User: The target is a PemK family transcriptional regulator from Bacillaceae: MIKTVKRGEVYLANMDTDVQGVLIVQNNRGNLFSPTTIVLEIKDTKIDYFSLRTIDKSRLIKRVGQLSTYQMQQVSENMTAVILGVREPALV

The starting binder is this nanobody: QVQLVESGGGSAQPGGSLRLSCAVSGSNFIPLYMGWFRQAPGKQRELVARISLTKGTTNYADSVKGRFTISRDNGWNTVYLQSNSLKPEDSAVYYCNVLILDLSDFEGYSYWGQGTQVTVSS

Folding the sequences together gives this model.
């Protein structure tokens, strides 16, 4: 049973109808203390920013890797656009 | 840096069975498909059986349907080919093949094993 996950890690997970790759996107404070985590599904060859899911950690089967810091910056920017409906503002 | 380890080949008599295994090792990838191809002397390499590791869908060549069964372990690290009711025409070099999604670039890559000989006596 997988108990500890980190934002940016990728797991295989049982999503009821299918085994899927999932990217952990919940912050690590939440990951430390919650029985659940928040993921984006990886469908086909892409992160599906419309498949944001809260799942019980018991659905996680095994860790298969992690994304780089640079990739996670892109993930965060894309999540901001998709979830908040805005582009990331430029720094002033 | 995906590595494949094939095992389970060898000799059998007609009507016999062999169980082939292919273990995939490495990090930072999602397996998309795993399976087996075979090549007999003078013939082209042909698909024998394939399983989608994330969808569970199986596909078999007509020549092996009902005799061969592809499966995977619970960890999605290894695929097996249970080859029953073997015939002399099943004699070939069997190659493990994997298609993976590389997490560093989100591109698909195909890897092949070195092959293992299956010989069914006539």

How does it sit on the target?

Reply: The structures and outcomes here are all model predictions, so experiments could show different effects on binding. Numbering runs sequentially along each chain, without an antibody scheme.

In the binder's CDR1, N28 and F29 form backbone hydrogen bonds with the target's V64, while I30 rests against V10 and I42. CDR2 meets the target's D18 and V19, and framework W76 lies against L12, V19 and I61. In CDR3, L101 touches the target's T45, L103 covers V10, V64 and G65, and F106 nestles against I42, I47 and L67. The backbones of L103 and S104 hydrogen-bond to the target's Q71.

Each variant is compared with the baseline, meaning the best design so far.

User: What does L32R do in the binder's CDR1?

Reply: Predicted binding is stronger. Leucine only grazes D44 in a target loop, whereas the long, positively charged arginine forms a salt bridge with it. That pairing probably explains the gain, and L32R enters the baseline.

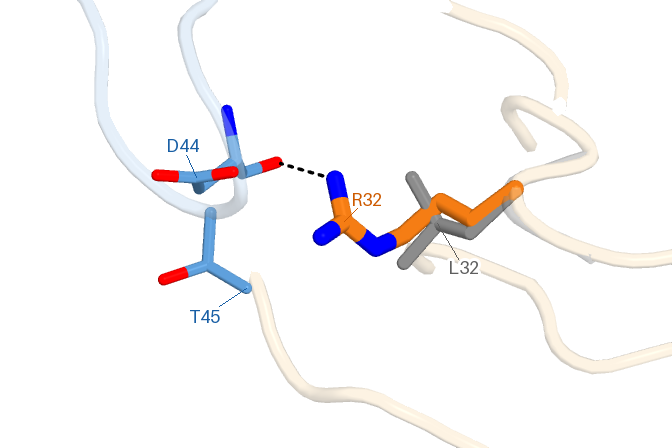
L32R beside the target's D44 and T45, with the old side chain gray, the new one orange and target residues blue. Throughout, dashed lines are the polar contacts of just the one model drawn; the text goes by what most predictions agree on, which may be fewer bonds.

User: What about F29V in CDR1 together with F106W in CDR3?

Reply: The pair weakens predicted binding and is dropped. Position 29 brushes the target's V64 either way. Tryptophan keeps phenylalanine's contacts with I42, I47 and L67 and adds T45 and K46. Elsewhere, the binder's T54 and W76 gain contact with V19, while L53 loses V19, N77 loses K62 and L103 loses V64. The larger ring may unsettle the fit, but either change could be responsible.

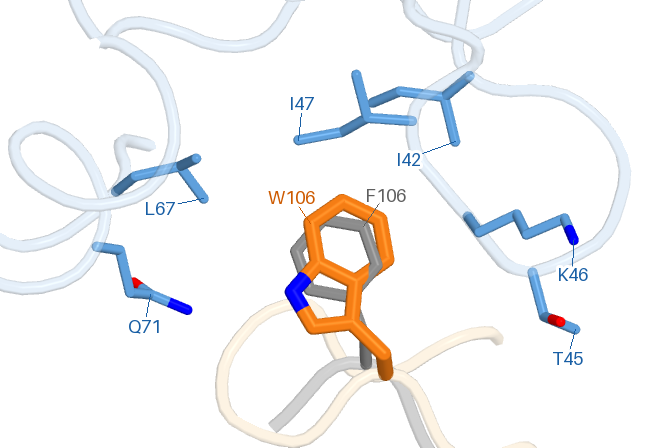
F106W among the target's I42, T45, K46, I47, L67 and Q71.

User: And P31I in CDR1?

Reply: It gives stronger predicted binding and is carried forward. Neither residue keeps steady contact with the target, so direct contacts don't explain this. Relative to the L32R baseline, the binder's W76 gains packing against V19 and I61, while L53 loses V19 and N77 loses its hydrogen bond to K62. Removing proline's backbone constraint may let the loop settle differently.

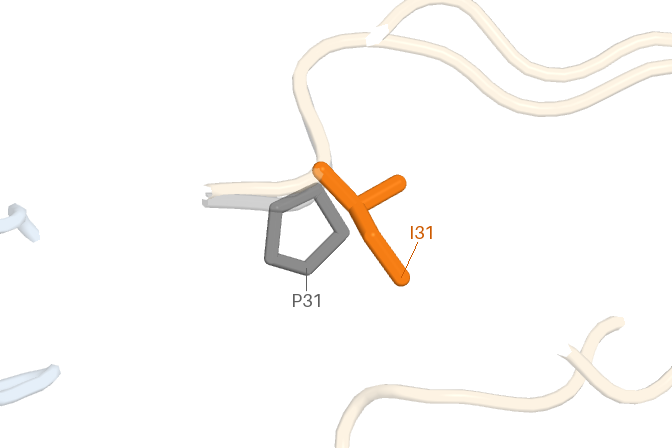
P31I, with no target residue close enough to draw.

User: How does L101F in CDR3 fare?

Reply: Predicted binding is weaker, so leucine stays. Phenylalanine retains the contact with the target's T45 and also reaches I42, but the binder's F106 loses its own packing there. The two rings may compete for the same surface.

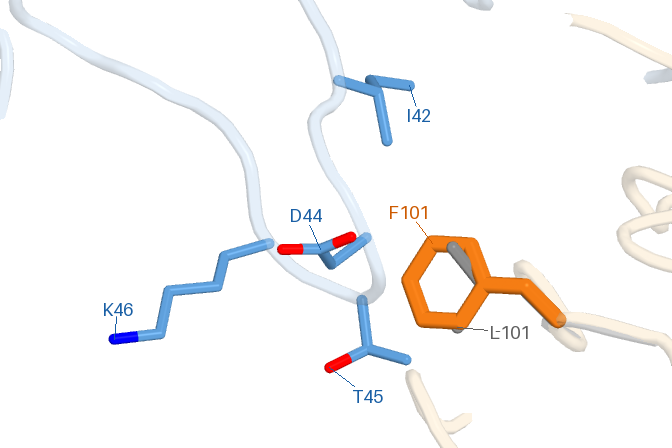
L101F near the target's I42, D44, T45 and K46.

User: What happens with S104T in CDR3?

Reply: Predicted binding is about the same, and the baseline keeps serine. Both residues hydrogen-bond to Q71, on a target helix, through their backbone, so an extra methyl group probably matters little.

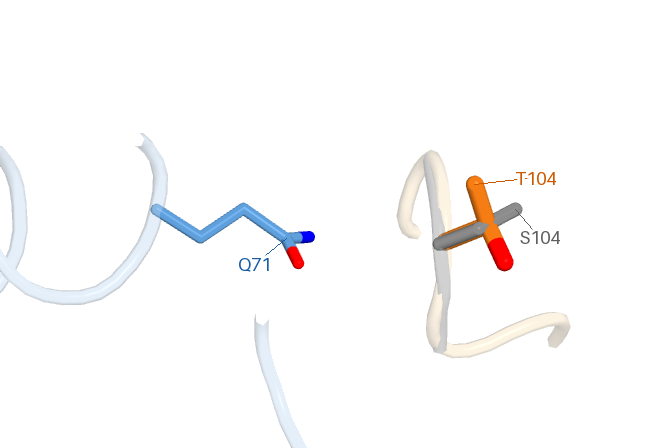
S104T beside the target's Q71.

User: What about F106D?

Reply: Predicted binding becomes much weaker, and the change is discarded. Phenylalanine sits against the target's nonpolar I42, I47 and L67. With aspartate, no reliable placement of the binder emerges, so new contacts can't be described. A short, charged side chain is presumably a poor match for that greasy patch.

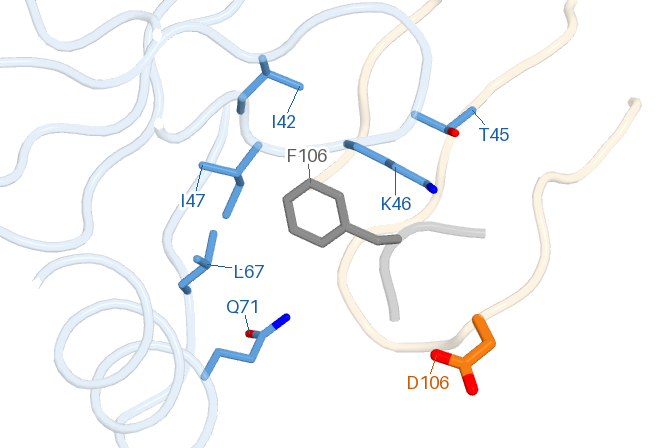
F106D laid onto the earlier design's pose, with the target's I42, T45, K46, I47, L67 and Q71.

User: And F106Q?

Reply: This too leaves predicted binding much weaker, so F106 remains. Glutamine only skims the target's I47 and Q71, losing the ring's close packing. Since it is polar but uncharged, charge alone seems not to be the problem here.

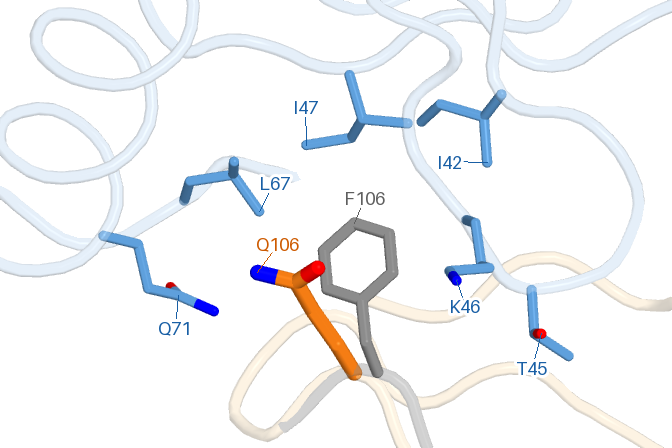
F106Q with the target's I42, T45, K46, I47, L67 and Q71.

User: What comes of S27N in CDR1 with T54Q in CDR2?

Reply: Together they leave predicted binding essentially unchanged, and neither is kept. Asparagine grazes the target's V64 just as serine does. At 54, threonine's packing against V19 gives way to a backbone hydrogen bond with the same residue, possibly an even trade.

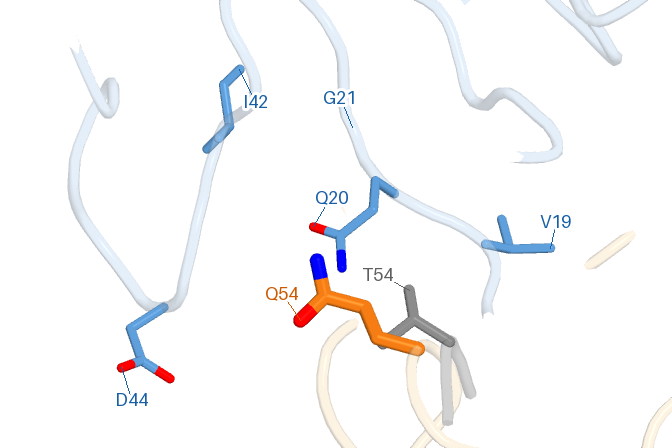
T54Q near the target's V19, Q20, G21, I42 and D44.

User: How about S27E?

Reply: There is no clear shift in predicted binding, so serine stays. Glutamate brushes the target's R63 as well as V64, but forms no salt bridge. An opposite charge nearby apparently offers little with such glancing contact.

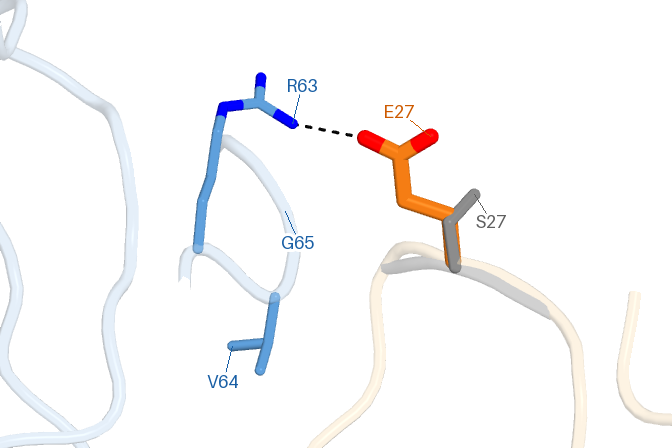
S27E beside the target's R63, V64 and G65.

User: What does F29M do?

Reply: Predicted binding holds level, and the baseline is unaltered. Phenylalanine lightly touches the target's V64 in this baseline, while methionine makes a backbone hydrogen bond to it. That bond needs no particular side chain, which may be why the swap is tolerated.

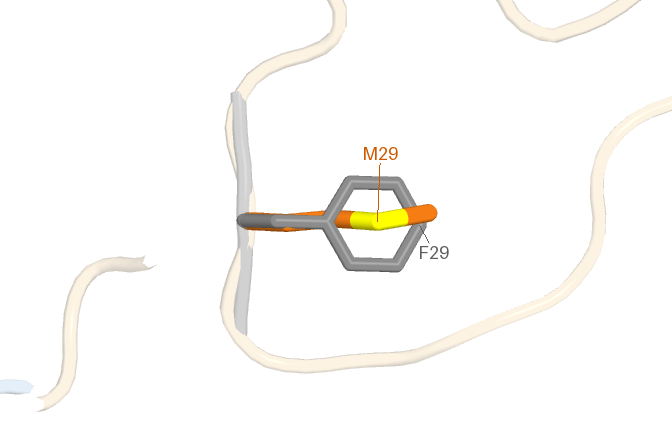
F29M, with no target residue within drawing range.

User: And L101G?

Reply: Much weaker binding is predicted, so L101 is retained. Leucine rests on the target's T45, while the glycine variant has no dependable pose. Glycine removes that side chain and adds backbone flexibility, and either effect could disturb CDR3.

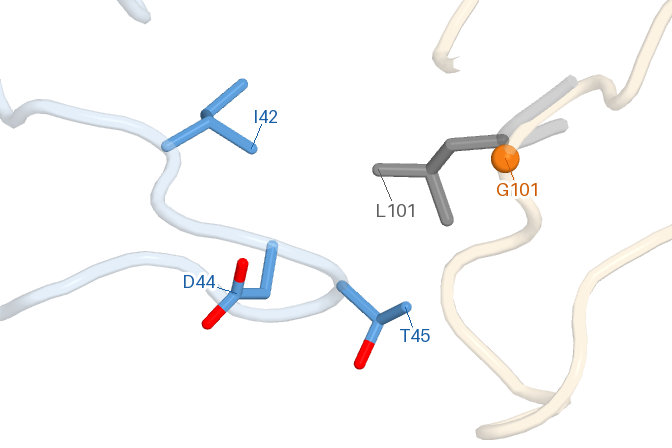
L101G superimposed on the earlier design's pose, near the target's I42, D44 and T45.

User: What about F106A?

Reply: Predicted binding is weaker, and alanine is not adopted. It loses the packing against the target's I42, I47 and L67, only brushing T45 and Q71. The binder gains contacts from I30 to V10, R32 to T45 and K55 to D18, apparently too little to compensate. The loss is milder than with aspartate or glutamine, suggesting that this patch tolerates a gap better than a polar group.

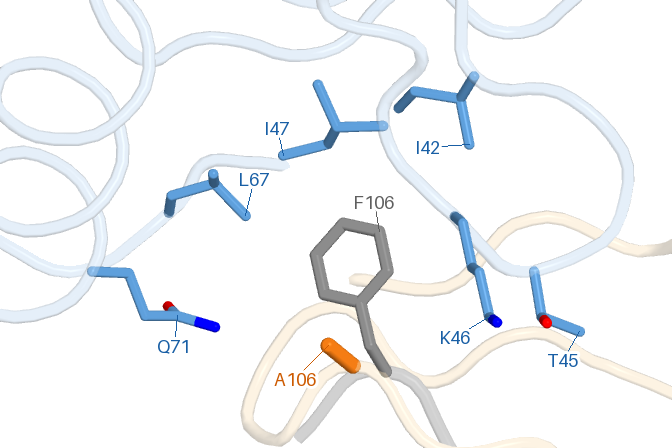
F106A facing the target's I42, T45, K46, I47, L67 and Q71.

User: How does S27A turn out?

Reply: It makes no real difference to predicted binding and is left out. Alanine, like serine, just grazes the target's V64. Together with asparagine and glutamate, this suggests that position 27 is a tolerant spot on the rim.

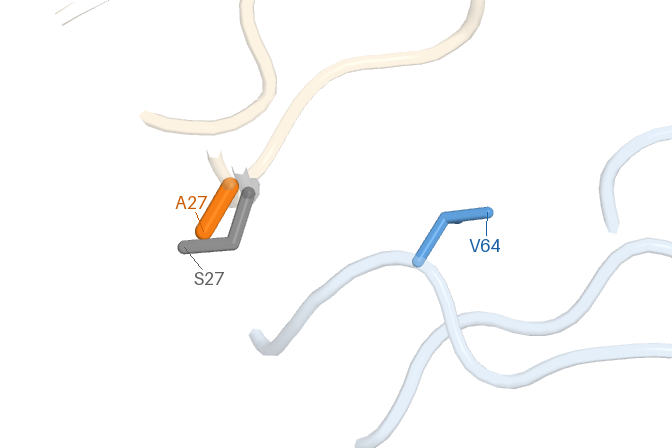
S27A next to the target's V64.

User: What about E107K with G108L in CDR3?

Reply: The pair strengthens predicted binding, and both join the baseline. Position 107 has no lasting target contact before or after. Leucine at 108 packs against the target's T45, where glycine had no steady contact, and the binder's R32 gains a hydrogen bond to the backbone of D44. Added packing, a less flexible loop or the charge reversal could contribute, and the two changes can't be credited separately.

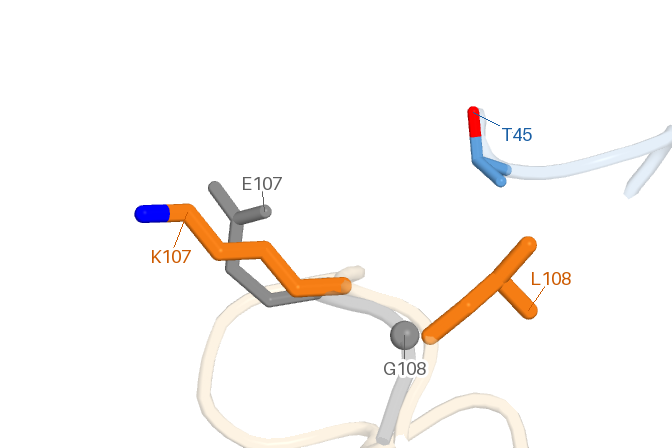
G108L and E107K, with the target's T45.

User: And L108V on that baseline?

Reply: Predicted binding is roughly equal, so leucine stays. The shorter valine only just reaches the target's T45, suggesting that leucine's close packing there isn't essential.

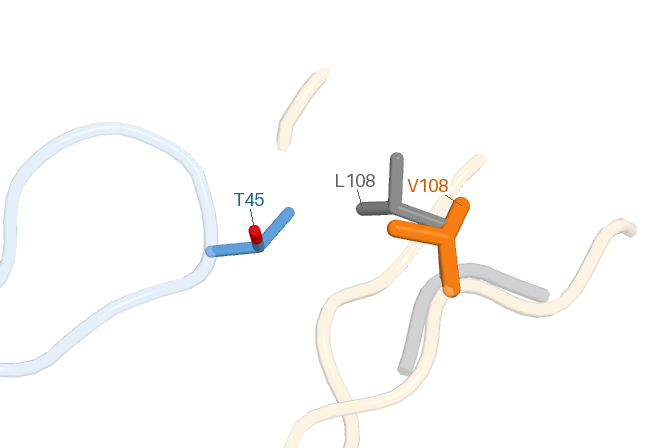
L108V beside the target's T45.

User: What happens with R32Y and F106D together?

Reply: The combination makes predicted binding much weaker and is set aside. The binder shifts its pose. Tyrosine lies against the target's T45, giving up arginine's packing and hydrogen bond with D44. Aspartate hydrogen-bonds to Q71 but abandons I42, I47 and L67. F106D alone causes a large predicted loss on an earlier baseline, so it may suffice here, and the effect of R32Y is unresolved.

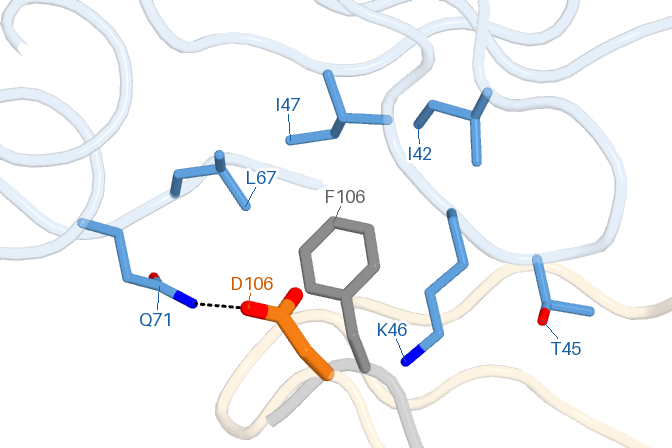
F106D in the paired variant, with the target's I42, T45, K46, I47, L67 and Q71.

User: Which design is best overall?

Reply: The one carrying P31I, L32R, E107K and G108L. Its predicted binding is much stronger than the starting design's, and its interface is modelled with confidence.

Its sequence is: QVQLVESGGGSAQPGGSLRLSCAVSGSNFIIRYMGWFRQAPGKQRELVARISLTKGTTNYADSVKGRFTISRDNGWNTVYLQSNSLKPEDSAVYYCNVLILDLSDFKLYSYWGQGTQVTVSS

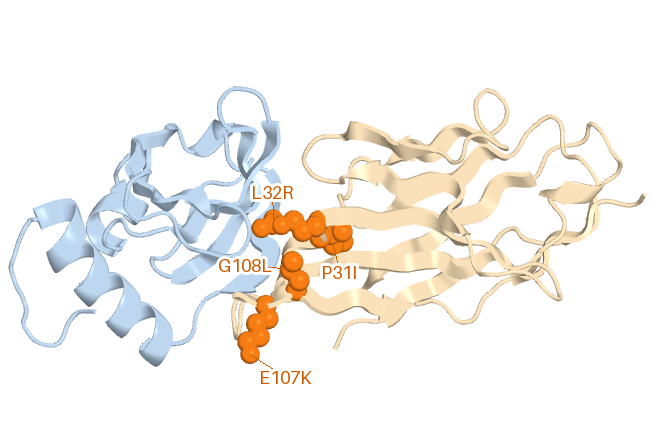
The final complex, with the target pale blue, the binder pale orange and side chains that differ from the start as orange spheres.

User: So what does this target want from a binder?

Reply: The predictions favor phenylalanine at binder position 106, against the target's I42, I47 and L67, and leucine at 101, against T45. They favor arginine at 32 to engage D44, isoleucine over proline at 31, and K107 paired with leucine or valine at 108.

The binder's N28 and F29 backbones pair with the target's V64, and the L103 and S104 backbones bond to Q71. Nonpolar I30, L103 and W76 cover the target's strands, though no variant tests those three. Positions 27, 29 and 104 tolerate the single changes tried.

The predictions argue against polar, charged or tiny side chains at 106, and against glycine or phenylalanine at 101. They also discourage added bulk that gains contacts while neighboring residues lose theirs.